Mutating a minibinder against a DUF2267 domain-containing protein

The surface covered by this 69-residue minibinder was a mostly helical patch on a DUF2267 domain-containing protein from Thermodesulfobacteriota, where glutamates lay among a proline, alanines and aromatic side chains. All structures and binding effects here were model predictions, so experiments might show something different.

Target sequence: MSRQHSFTRIENDLLPAFRLKLGLAESTEDVRKFFGYAMADLLSKVFEGRFPAAYEDLTLAPVDDKGFAASTRLQEFPEFEAMWTASDLSAIIGRFAGVAVNRYRHLEKNPDKTESKMYPTPDRVGQGRQP

Starting binder: SDEQIDAMLRLIERLQRAGIDPSEINPPASGFLRRLFRMKSEEERREALSKLSPEVLEIYIENMEKFLQ

The binder met this patch mainly through the start of helix 2, the loop before it, and helix 4. Each round mutated the parent sequence, meaning the best design up to that point.

Round 1 combined L33N and N63Q. In helix 2, the binder's Leu33 lay against target Glu81 and hydrogen bonded to it through the backbone, while Asn63 in helix 4 hydrogen bonded to target Thr85. Predicted binding was worse than the parent's. No reliable bound arrangement emerged, so contacts could not explain the loss, and neither mutation could be singled out.

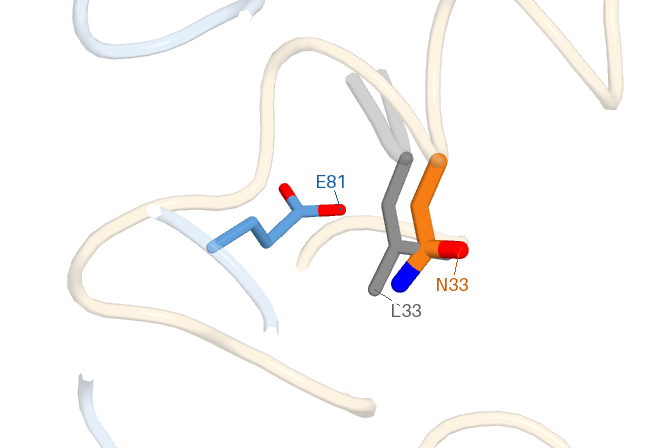
L33N beside target Glu81, with the old side chain gray, the new one orange and the target residue blue. Each close-up shows one of several predicted models, with close polar atoms joined by dashes; only those that persist from model to model count as bonds in the text.

Round 2 tried P28F at a loop proline that rested on target Trp84. The variant showed essentially unchanged binding in the model and was not kept. Phe28 reached target Lys66 as well as Trp84, but the binder's Ser30 and Leu33 lost contacts with Glu81, perhaps cancelling any gain.

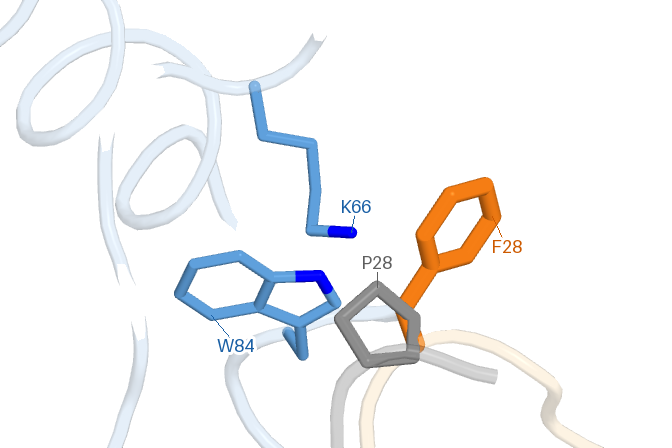
P28F with target Lys66 and Trp84.

Round 3 paired N26G with I59T. The binder's loop residue Asn26 hydrogen bonded to the backbone of target Glu81, and Ile59 in helix 4 covered target Ala82 and Ala86. The predicted effect was weaker binding. The complex could not be placed with confidence. Losing a hydrogen bond or making a nonpolar contact more polar could each have hurt.

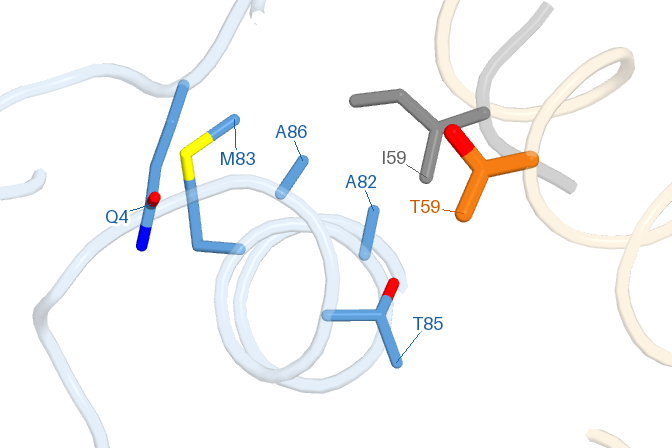
I59T with target residues including Ala82, Met83, Thr85 and Ala86.

Round 4 made P28G, again replacing the proline on target Trp84. With it applied, binding was predicted to be enhanced, and it entered the parent sequence. Gly28 only grazed Trp84, and the binder's Ser30 and Tyr60 lost hydrogen bonds to Glu81, so the contacts did not explain the gain. Glycine may have allowed a loop shape less accessible to proline or phenylalanine.

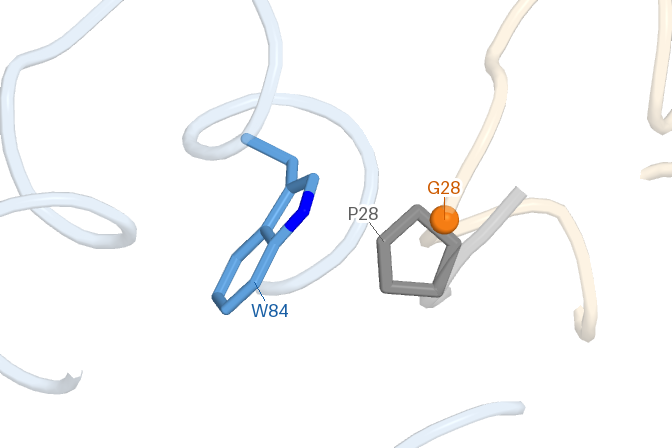
P28G with target Trp84.

Round 5 combined S30N in the loop with R35K in helix 2. Ser30 barely reached target Glu81, while Arg35 formed a salt bridge with target Glu76. The variant was predicted to bind far more avidly than the parent, and both mutations were carried forward. Asn30 and Lys35 only brushed those same glutamates, leaving no evident explanation and no way to divide the credit.

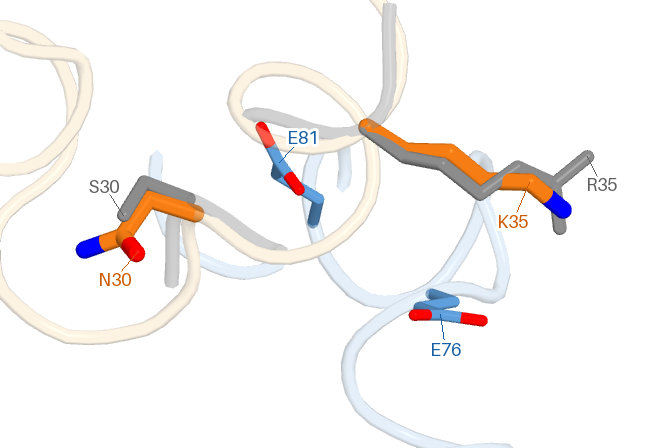
R35K and S30N with target Glu76 and Glu81.

Round 6 tested L33V, at the leucine that leaned on target Glu81 and bonded to it through the backbone. Computed binding was worse than the parent's. Val33 hardly touched Glu81. Valine is shorter and branches next to the backbone, which may have suited this helical turn less well.

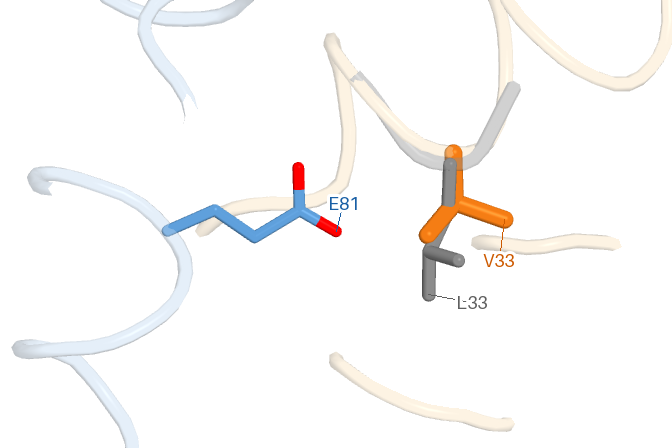
L33V with target Glu81.

Round 7 introduced A29F, where the loop alanine sat against target Phe80, Glu81 and Trp84. The variant showed improved predicted binding and became the parent. Phe29 still touched Phe80 and Trp84 and extended to target Gln75 and the strand residues Phe68 and Ala70. The ring probably filled a largely hydrophobic recess that a methyl group could not.

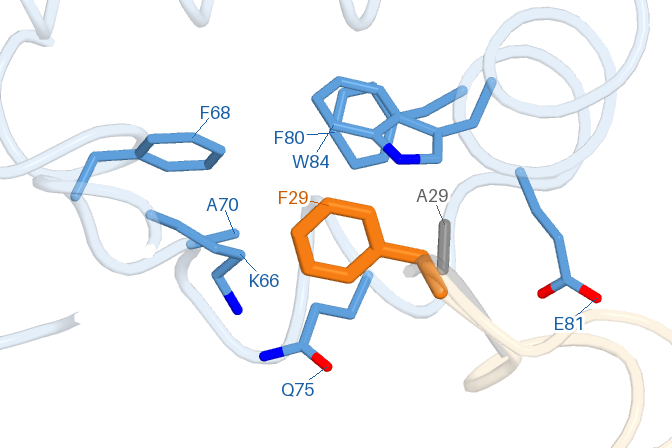
A29F with target Lys66, Phe68, Ala70, Gln75, Phe80, Glu81 and Trp84.

Round 8 joined L33I to L52E. The binder's Leu33 made its backbone hydrogen bond to target Glu81, and Leu52, in a loop, rested on target Pro78. The computed effect was much weaker binding. Both contacts survived, so the cause was unclear. A new negative charge near an acidic surface could have hurt, as could isoleucine's valine-like branching.

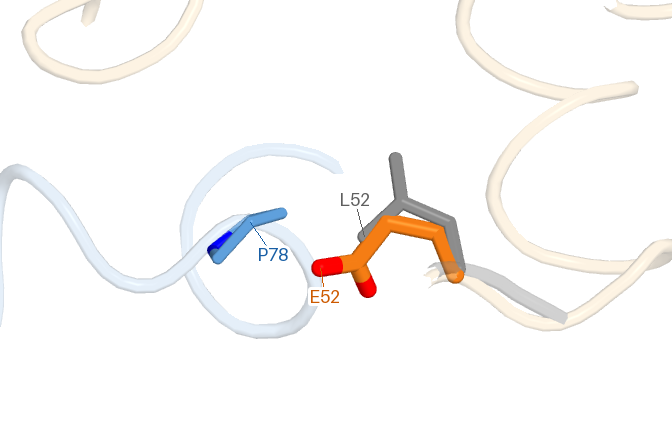
L52E with target Pro78.

Round 9 made N26F, at the loop asparagine that now hydrogen bonded to the side chain of target Glu81 and touched Thr85. With this mutation, modelled binding was reduced. Phe26 lay against both residues but could not supply that bond, and the binder's Asn63 lost its bond to Thr85. Polar pairing seemed more useful here than bulk.

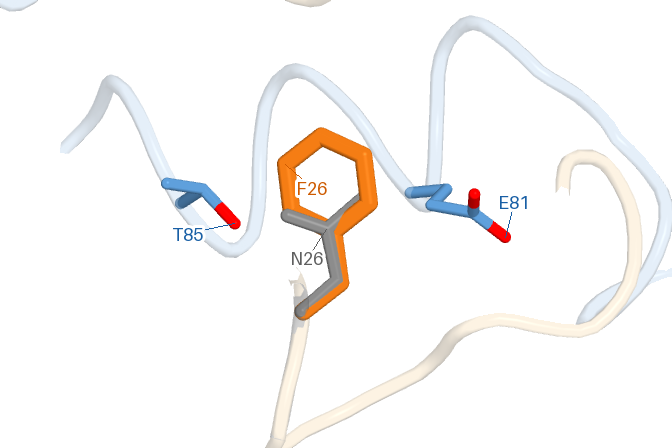
N26F with target Glu81 and Thr85.

Round 10 tried Y60F in helix 4. Tyr60 lay across target Pro78 and Glu81 and hydrogen bonded to the Pro78 backbone. The variant was expected to bind far less avidly than the parent. Phe60 kept the ring contacts without the bond, while the binder's Phe29 lost target Phe68 and Ala70. The hydroxyl may therefore have helped seat the whole binder.

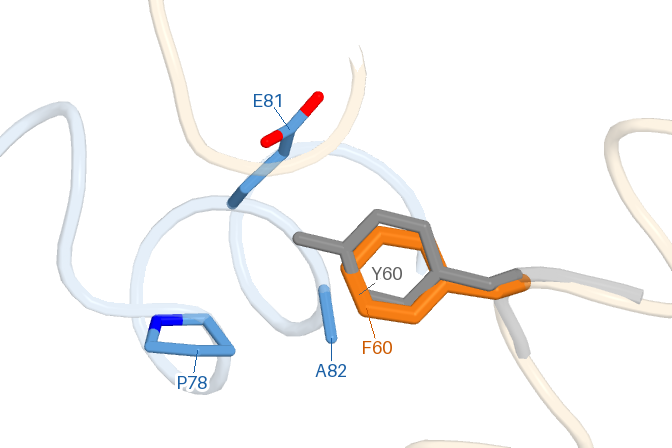
Y60F with target Pro78, Glu81 and Ala82.

Round 11 tested F32M in helix 2. Phe32 pressed against target Glu76 and Pro78, and its backbone hydrogen bonded to Glu81 and to the backbone of Gln75. Predicted binding was worse than the parent's. Met32 retained all of these contacts, so they offered no explanation, though a flexible chain may have covered the proline less snugly than a flat ring.

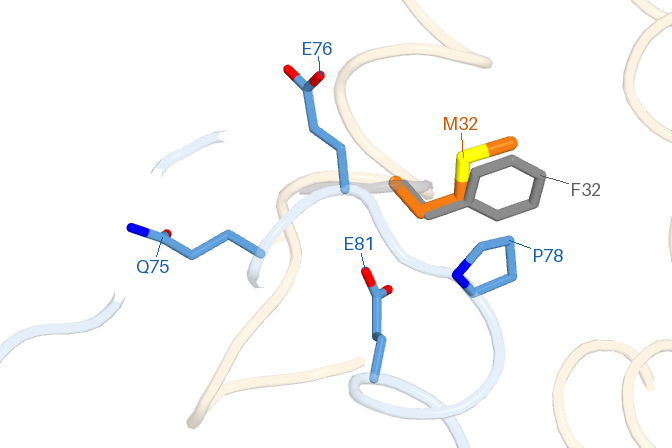
F32M with target Gln75, Glu76, Pro78 and Glu81.

Round 12 made Y60N, replacing the tyrosine that bonded to target Pro78 and lay over it and Glu81. The variant showed greatly reduced binding in the model. Asn60 held no stable contact with the target, presumably because it was too short to stand in for either the ring or the hydroxyl.

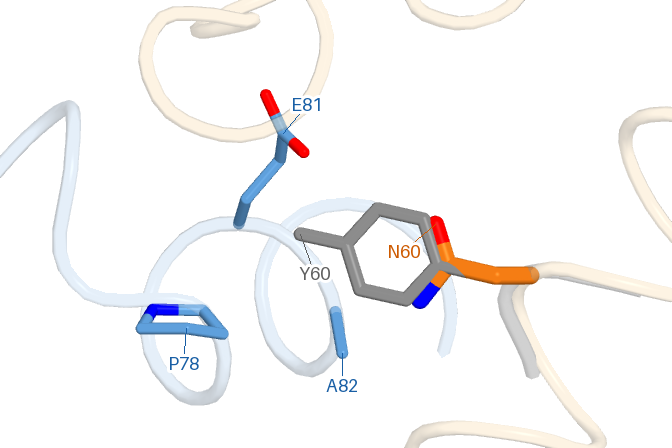
Y60N with target Pro78, Glu81 and Ala82.

Round 13 tried F32I, at the phenylalanine touching target Glu76 and Pro78 and bonded to Gln75 and Glu81. The predicted effect was much weaker binding. Ile32 kept Pro78 and Glu81 but lost Glu76 and the backbone bond to Gln75, and the binder's Phe29 came away from target Phe68 and Ala70. Branching near the backbone may have disturbed a geometry that methionine had preserved.

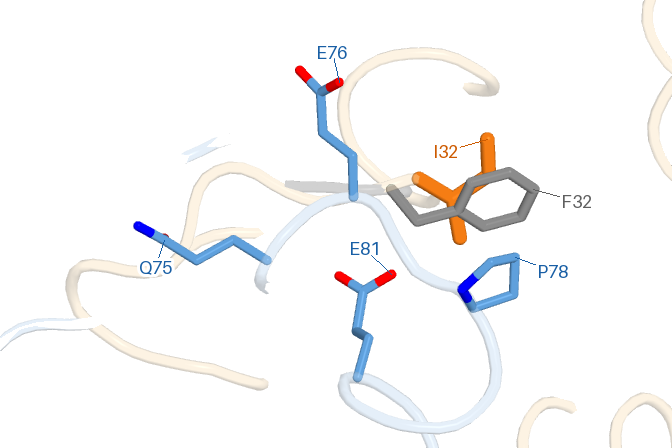
F32I with target Gln75, Glu76, Pro78 and Glu81.

Round 14 combined F29K and Y60F. The binder's Phe29 sat among target Phe68, Ala70, Gln75, Phe80 and Trp84, and Tyr60 bonded to the Pro78 backbone. With both applied, computed binding was sharply reduced. Lys29 kept Phe80 and Trp84 but brought its positive charge close to target Lys66. That looked unfavorable, but Y60F alone had already caused a large drop, so the lysine's share was unknown.

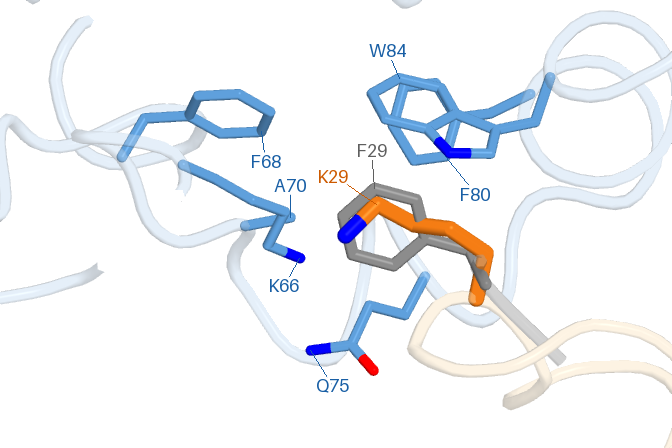
F29K with target Lys66, Phe68, Ala70, Gln75, Phe80 and Trp84.

Round 15 introduced V56F, where the helix 4 valine touched target Glu79. The variant was predicted to bind about as well as the parent and was not kept. Phe56 added target Ala82 and Met83, suggesting that extra contact at this spot was tolerated but worth little.

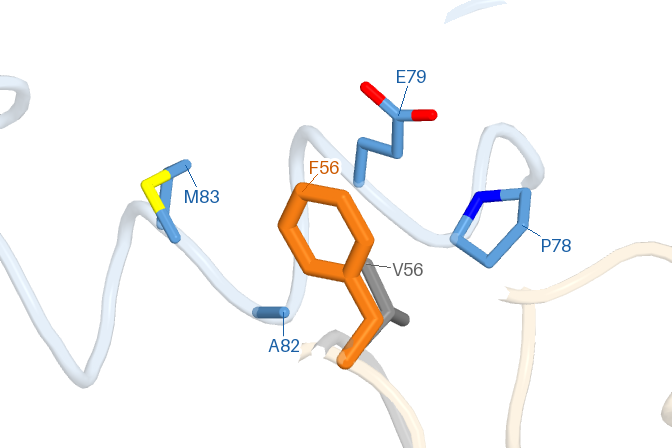
V56F with target Pro78, Glu79, Ala82 and Met83.

Round 16 made K35N, at the helix 2 lysine that skimmed target Glu76. Modelled binding was far worse than the parent's. Asn35 also scarcely touched Glu76, and the binder's Phe32 lost its backbone bond to Gln75. Unlike lysine or arginine, asparagine lacks a positive charge and is a poor helix former, and either difference could have mattered.

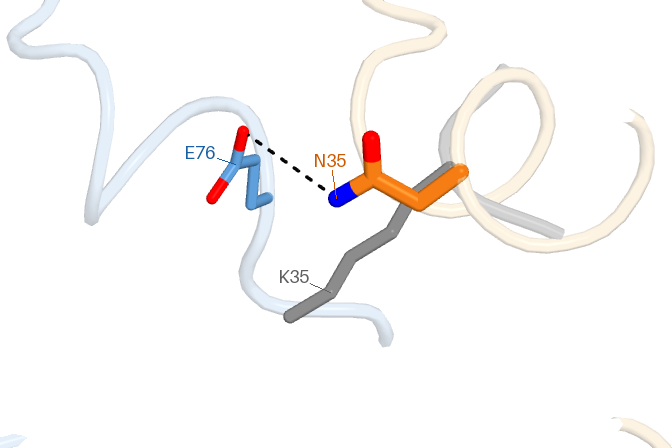
K35N with target Glu76.

The best design overall came from round 7 and carried P28G, A29F, S30N and R35K. It was predicted to bind far better than the starting binder, with a confidently modelled interface.

Final binder: SDEQIDAMLRLIERLQRAGIDPSEINPGFNGFLRKLFRMKSEEERREALSKLSPEVLEIYIENMEKFLQ

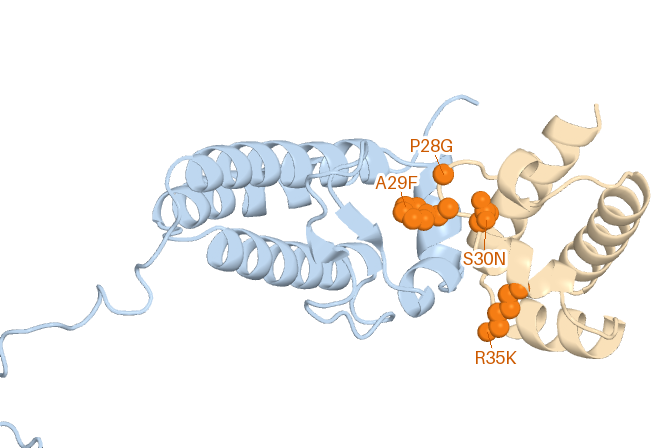
The whole final complex, with the target pale blue, the binder pale orange and the side chains that differ from the start as orange spheres.

Taken together, the predictions favored an interface carried by aromatic binder residues: Phe29 reaching among target Phe68, Phe80 and Trp84, Phe32 on Glu76 and Pro78, and Tyr60 with its hydroxyl on the Pro78 backbone. The backbone of binder residues 31 to 33 held target Glu81, with leucine preferred at 33 and a hydrogen-bonding asparagine at 26. Glycine was favored at 28, as was the pairing of Asn30 with Lys35. Leu52, Ile59 and Asn63 made supporting contacts but were never mutated alone, and more bulk at 56 brought no gain. The predictions argued against removing the ring at 32 or the hydroxyl at 60, and against valine at 33, phenylalanine at 26 or asparagine at 35. More tentatively, they disfavored placing a charge near like charges on the target.